Side-chain replacements in a minibinder against a PTS EIIB type-2 domain

A methionine in a loop near the C-terminus marked the site examined on the target, a PTS EIIB type-2 domain-containing protein from Bacillota. Beside it lay a helix bearing both hydrophobic and charged side chains. The binder was an 86-residue minibinder. All structures and outcomes came from computational prediction, not from measurement.

Target sequence: MAKLDGKKILACCANGAGSSLMMELAIQKVTKRHNIKPAELTHCPISEGQSAAKNYDVVFCSKAFAANFENLGGNTVVIPLKNVMSDKEIEEGLQAAGLLD

Starting design: GKFIPRVIDDEIEIKGRQVPLRMYVDLVIDKDKYYLYEIDKYGIPDPFIGDLKDPDGGKSKEEAIEILRSFGKAFDKLIEIIKRNN

The two are predicted to dock like this:
Amino acid sequence: MAKLDGKKILACCANGAGSSLMMELAIQKVTKRHNIKPAELTHCPISEGQSAAKNYDVVFCSKAFAANFENLGGNTVVIPLKNVMSDKEIEEGLQAAGLLD
Amino acid sequence: GKFIPRVIDDEIEIKGRQVPLRMYVDLVIDKDKYYLYEIDKYGIPDPFIGDLKDPDGGKSKEEAIEILRSFGKAFDKLIEIIKRNN
């Protein structure tokens, strides 16, 4: 079972309902491709995500907002994305973090 | 560069359900690189393909098309615009 299986995942976009949904769908495509069943996969605006991030195991965000997740404390893995809709970039980020092992 | 505003107003399939998708987007084409921004309800652009602020954030024509196709037919009209750009 990959390390990401059973984990809580948060997707943070700046403020677009469509962009947030598309990021969540892109993450879902990758988890499904790898037979990973997250305990939770949800999205929120960046303003909510900063305070909520400590409750999640993994946070995906736009690279532009990566600094907003510095100094979270705890064990949350932050994966910044240049292209929030790219399942290839999401997969590469998970691989680099060892979460697909 | 070019700024091409569009409305995406379609349905996408999520887990066997058709879900409405409405997005206001700007396609930006600059130096043969492609960027797509969603314009939120306040008029603020949110990057979701590429980012002009990132030195290597632009996507090739082929990369942009591949990303958009991965979400089904909702972006087909936008893909046609990208394909026809010279």
């Amino acid at each position: 079972m990959a390390k990401l299986d059973g984990k809580k995942i948060l997707a943070c976009c700046a403020n677009g309902a469509g962009s947030s949904l598309m990021m969540e769908l892109a993450i879902q495509k990758v988890t499904k491709r790898h037979n990973i069943k997250p305990a939770e996969l949800t999205h929120c605006p960046i303003s909510e995500g900063q305070s909520a991030a400590k409750n999640y195991d993994v946070v995906f965000c736009s690279k532009a907002f990566a600094a907003n997740f510095e100094n979270l404390g705890g064990n949350t893995v932050v994966i910044p994305l240049k292209n929030v809709m790219s399942d290839k970039e999401i997969e590469e980020g998970l691989q680099a973090a060892g979460l697909l092992d | 560069g070019k700024f091409i505003p569009r409305v995406i107003d379609d349905e996408i399939e999520i887990k066997g359900r058709q879900v409405p998708l409405r997005m206001y987007v700007d396609l930006v084409i600059d130096k043969d690189k492609y960027y797509l921004y969603e314009i939120d309800k306040y008029g603020i652009p949110d990057p979701f393909i590429g980012d002009l602020k990132d030195p290597d954030g632009g996507k090739s024509k082929e990369e942009a098309i591949e990303i958009l196709r991965s979400f089904g037919k909702a972006f087909d009209k936008l893909i046609e615009i990208i394909k026809r750009n010279n």

Each step made one or two replacements in the incumbent, the best design so far, and these were carried forward only if the variant ranked higher. The starting design could not be placed reliably on the target.

According to the structural model, the first step, L21W in the binder's second strand, decreased binding. Neither the leucine nor the bulkier tryptophan gave a dependable complex, so no contact could explain the loss.

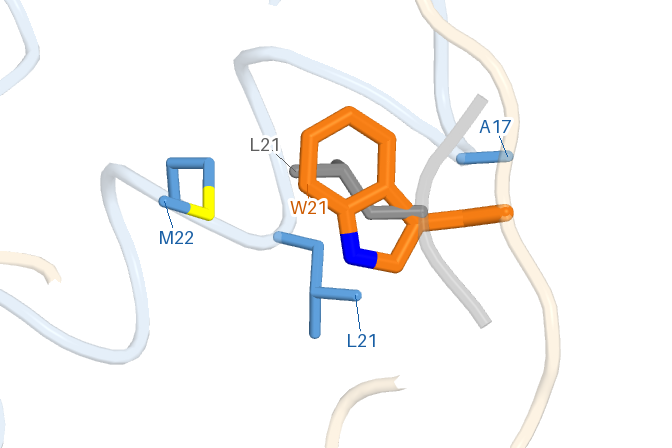
L21W is shown near target Ala17, Leu21 and Met22, with the old side chain gray, the new one orange and target residues blue. The close-ups each come from a single predicted structure, whose polar contacts are dashed; the text goes by what most predictions agree on, which may be fewer bonds.

With K15Y, in a binder loop, predicted affinity stayed about level with the incumbent's. Exchanging a positive charge for an aromatic ring left the binding mode unresolved, and Lys15 was kept.

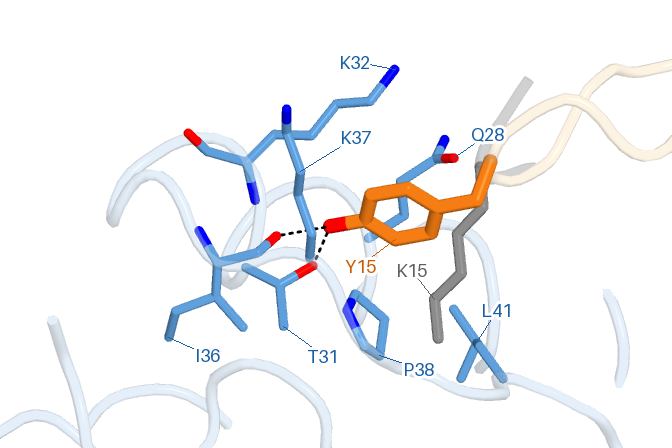
K15Y is shown with target residues including Gln28, Thr31, Lys32 and Leu41.

Per the model, S70I and I81F, in the binder's first and second helices, probably lowered affinity. Both added hydrophobic bulk without settling the placement, and their effects could not be separated.

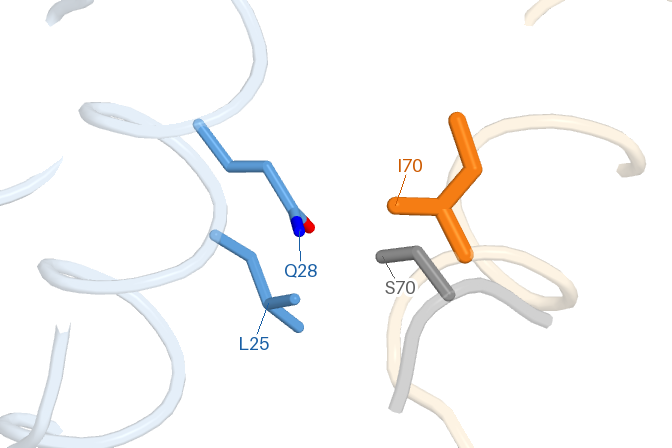
S70I is shown with target Leu25 and Gln28.

The next step evaluated S70E, and the result was a looser predicted binder than the incumbent. A negative charge thus fared poorly on the first helix, although no trustworthy contacts were available to show why.

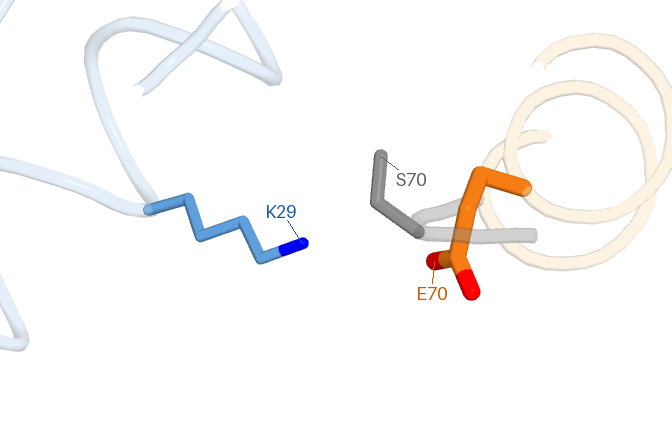
S70E is shown with target Lys29.

In the structural model, I14Y in the binder's first strand increased binding. The complex was now well defined, with Tyr14 lying against Leu21, Glu24 and Leu25 of the target helix and hydrogen bonding to Glu24. Tyrosine plausibly suited this mixed patch because it offered a ring to the leucines and a polar group to the carboxylate, whereas isoleucine offered only hydrocarbon. This variant became the incumbent.

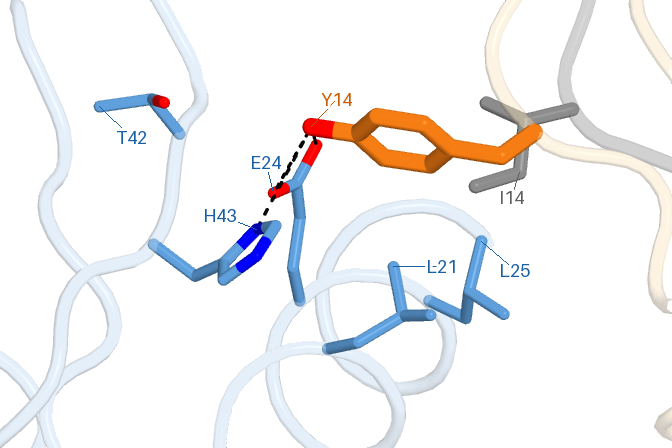
I14Y is shown with target Leu21, Glu24, Leu25, Thr42 and His43.

For F75Y, in the binder's second helix, computed affinity fell below the incumbent's. Phe75 had rested on target Met22 and Met85, but the tyrosine reached only Met22. Binder Glu38 also lost its packing against target Gly16 and Gly18, as did binder Asp40 against target Asn15. The added hydroxyl was probably hard to accommodate beside two nonpolar methionines.

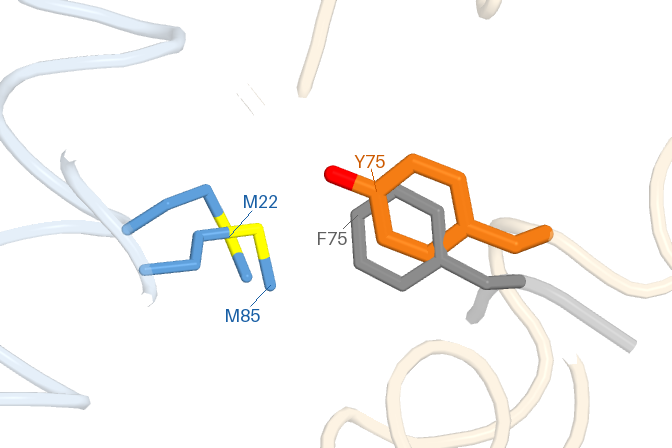
F75Y is shown with target Met22 and Met85.

The model indicated that F71V, in the binder's first helix, sharply lowered affinity. Phe71 had spanned target Met22, Leu25, Ala26, Lys29 and Met85, bridging the helix and the methionine loop. With valine the binder no longer docked reliably, presumably because so short a side chain could not fill that space.

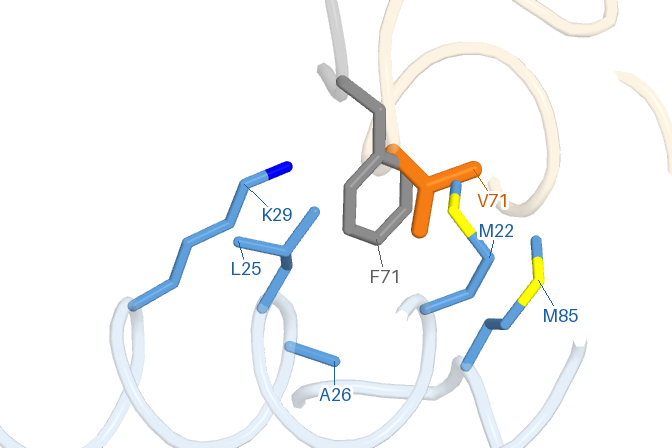
F71V is shown with target Met22, Leu25, Ala26, Lys29 and Met85.

When F75M was evaluated, the variant was predicted to bind far more loosely than the incumbent. The ring that had met target Met22 and Met85 was gone, and the placement became uncertain. Hydrophobicity alone seemed insufficient here, since flexible methionine lacks the flat, rigid face of phenylalanine.

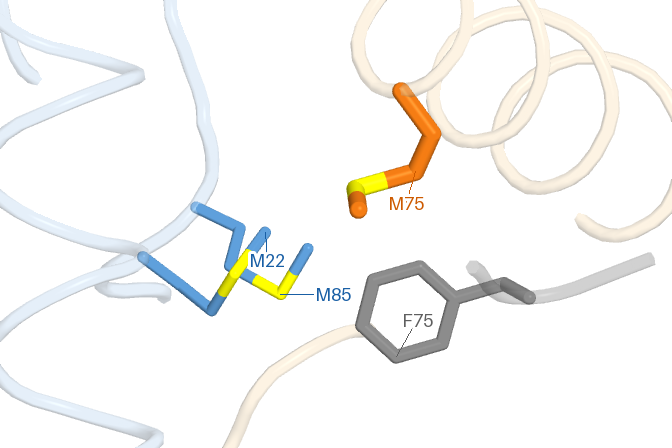
F75M is shown with target Met22 and Met85.

According to the model, Y14H left binding essentially unaffected. Histidine preserved the contacts with target Leu21, Glu24 and Leu25, including the hydrogen bond to Glu24. This supported the idea that the position favored a ring able to donate a hydrogen bond. Tyr14 remained in the incumbent.

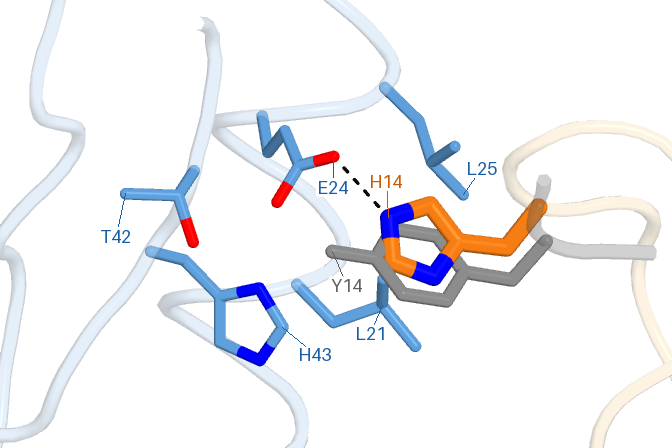
Y14H is shown with target Leu21, Glu24, Leu25, Thr42 and His43.

After S70D, predicted affinity was greatly diminished. Binder Ser70 had formed a hydrogen bond with target Lys29, whereas the aspartate variant had no dependable position on the target. An acid might have been expected to pair with that lysine, so the contacts did not explain the loss.

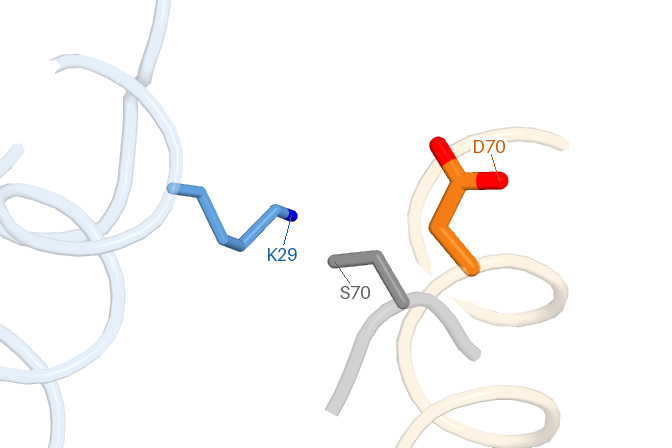
S70D is shown with target Lys29.

Per the model, I12V with E13K, both in the binder's first strand, probably did not alter affinity. The shorter valine kept target Leu25 but lost Met22, while position 13 only grazed Leu25 with either charge. Elsewhere, binder Phe48 gained a contact with target Ser19, and binder Tyr42 lost one with target Asn15. These shifts may have offset each other, and neither replacement was kept.

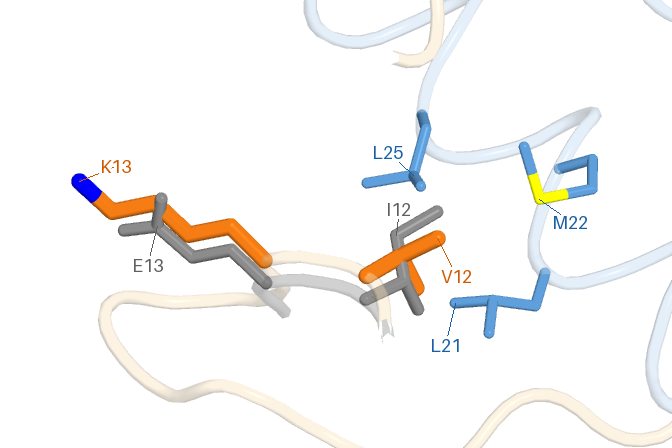
I12V and E13K are shown with target Leu21, Met22 and Leu25.

The following step tested G50D, in a binder loop, and gave a far looser predicted binder. Gly50 had lain just within reach of target Lys82 and Asn83, and with aspartate the complex became poorly defined. There may have been no room for a side chain, or the loop may have needed the backbone freedom of glycine.

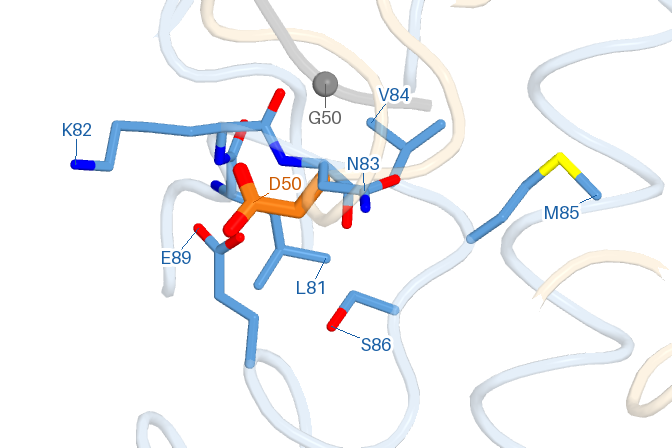
G50D is shown with target Leu81 through Ser86 and Glu89.

In the structural model, the loop replacement Y42F combined with F75Y greatly decreased binding. Binder Tyr42 had touched target Asn15, and Phe75 the two target methionines, but the double variant could not be placed with confidence. Because F75Y alone had cost less, removing the Tyr42 hydroxyl probably added to the penalty, at least in this pairing.

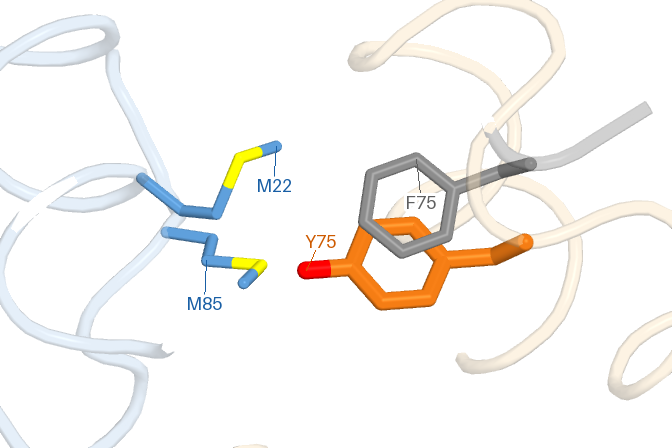
F75Y, one of the paired replacements, is shown with target Met22 and Met85.

With S70T, computed affinity declined relative to the incumbent. Threonine leaned on target Lys29 without the hydrogen bond that serine had made. Contacts with target Asn15 also passed from binder Asp40 and Tyr42 to Glu38. Every variant lacking Ser70 had ranked lower, suggesting a preference for a very small, neutral hydrogen-bonding side chain.

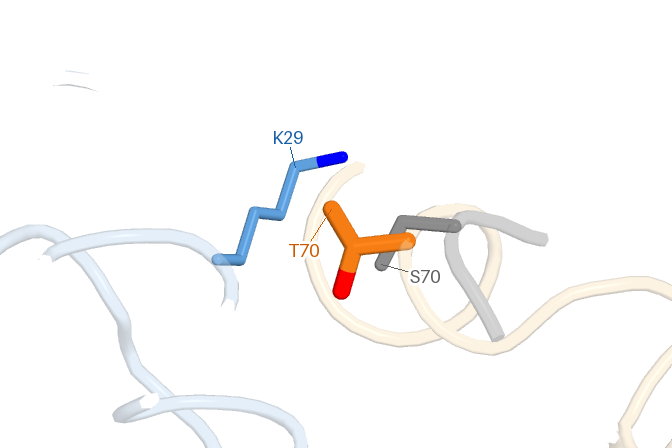
S70T is shown with target Lys29.

The model indicated that F48M, in the binder's fourth strand, strongly boosted affinity. Phenylalanine had contacted target Val84 and Met85. Methionine kept both, reached target Ser19, and formed backbone-to-backbone hydrogen bonds with Val84 and Met85. Its slimmer side chain probably let the two main chains approach closely enough to pair. Binder Asp40 and Asp46 also gained hydrogen bonds to target Asn15 and Ser19, respectively. Although binder Asp54 lost a salt bridge to target Lys82, and binder Phe71 its contact with target Ala26, this variant became the incumbent.

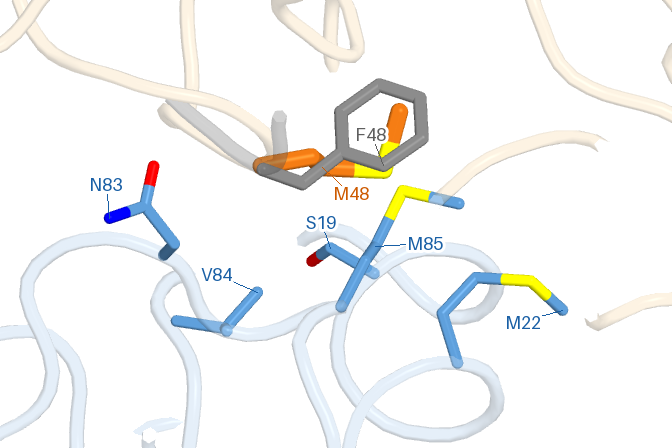
F48M is shown with target Ser19, Met22, Asn83, Val84 and Met85.

Evaluation of D54F, in a binder loop, yielded a much looser predicted binder than the incumbent. Asp54 had only brushed target Lys63 and Lys82, and the phenylalanine made similarly faint contact with Asn83 and Met85 as the whole binder shifted. Binder Lys15 gained a salt bridge to target Glu24, but binder Glu38 lost its hold on target Gly16 and Gly18. The large ring apparently disturbed the fit without finding a pocket of its own.

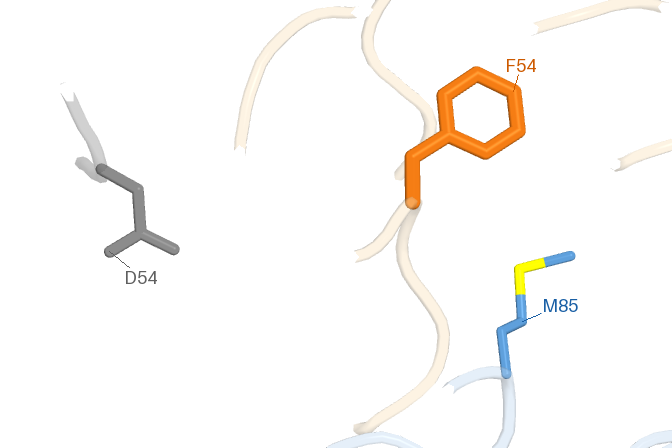
D54F is shown with target Met85.

According to the model, I12V together with F71Y left binding about the same. Valine again gave up target Met22. Binder Tyr71 hydrogen bonded to the backbone of target Met22 and Met85 and stayed against both residues and Leu25, but no longer met Lys29. The new bonds may have balanced the lost packing, and the pair was not carried forward.

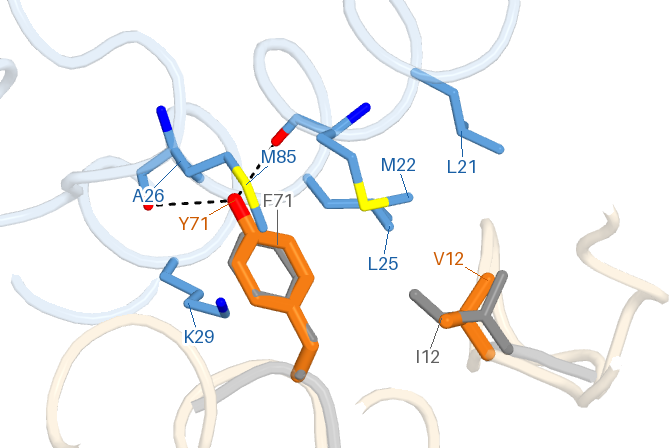
F71Y and I12V are shown with target residues including Met22, Leu25, Lys29 and Met85.

With D40P, in the binder's third strand, predicted affinity was retained. Proline still touched target Asn15 but lost the hydrogen bond to it. The backbone of binder Ile44 bonded to Asn15 instead, and Ile44 also met target Phe65, which may have compensated. The incumbent kept Asp40.

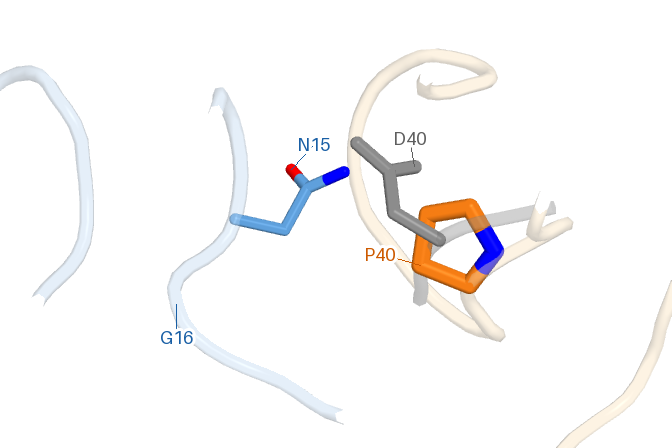
D40P is shown with target Asn15 and Gly16.

Per the model, the loop replacement K59V together with F71Y probably boosted affinity. Binder Lys59 had rested against target Asn83, whereas valine only skimmed Lys82 and Asn83. Nearby, the backbones of binder Asp56 and Gly58 gained hydrogen bonds to target Lys82, and binder Ile67 met Asn83. Tyr71 again bonded to the backbone of target Met22 and Met85. Removing a positive charge may have let the loop settle near Lys82, but neither replacement was tested alone, so the gain belonged to the pair. Both were carried forward.

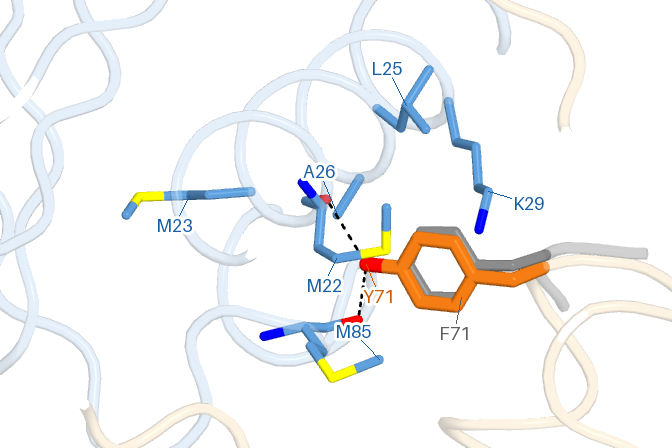
F71Y is shown with target Met22, Met23, Leu25, Ala26, Lys29 and Met85.

The best design overall carried I14Y, F48M, K59V and F71Y. It ranked far above the starting design, and its interface was predicted with confidence.

Final design: GKFIPRVIDDEIEYKGRQVPLRMYVDLVIDKDKYYLYEIDKYGIPDPMIGDLKDPDGGVSKEEAIEILRSYGKAFDKLIEIIKRNN

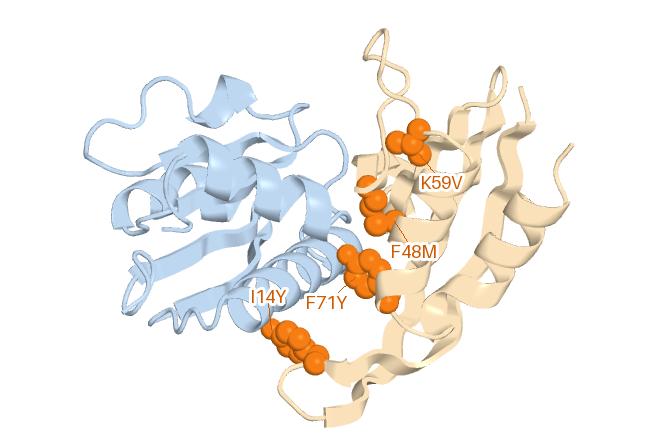
The final complex is shown with the target pale blue, the binder pale orange and the side chains that differ from the start as orange spheres.

Overall, the predictions favored a binder that covered target Met22, Leu25 and Met85 with aromatic rings. This meant phenylalanine at binder position 75 and phenylalanine or tyrosine at 71, with binder Ile12, Leu21, Met23, Ile49 and Ile67 completing the nonpolar surface. They also favored a hydrogen-bonding ring, tyrosine or histidine, at position 14 facing target Glu24, and a flexible methionine at 48, where the binder's backbone paired with target Val84 and Met85. At the rim, the preferred design had serine at 70 for target Lys29, glycine at 50 beside target Asn83, and valine at 59 in combination with Tyr71, while binder Glu38 and Asp46 hydrogen bonded to target Ser19. The predictions argued against a small side chain at 71, tyrosine or methionine at 75, larger or acidic residues at 70, aspartate at 50, and bulky aromatics at binder positions 21 and 54.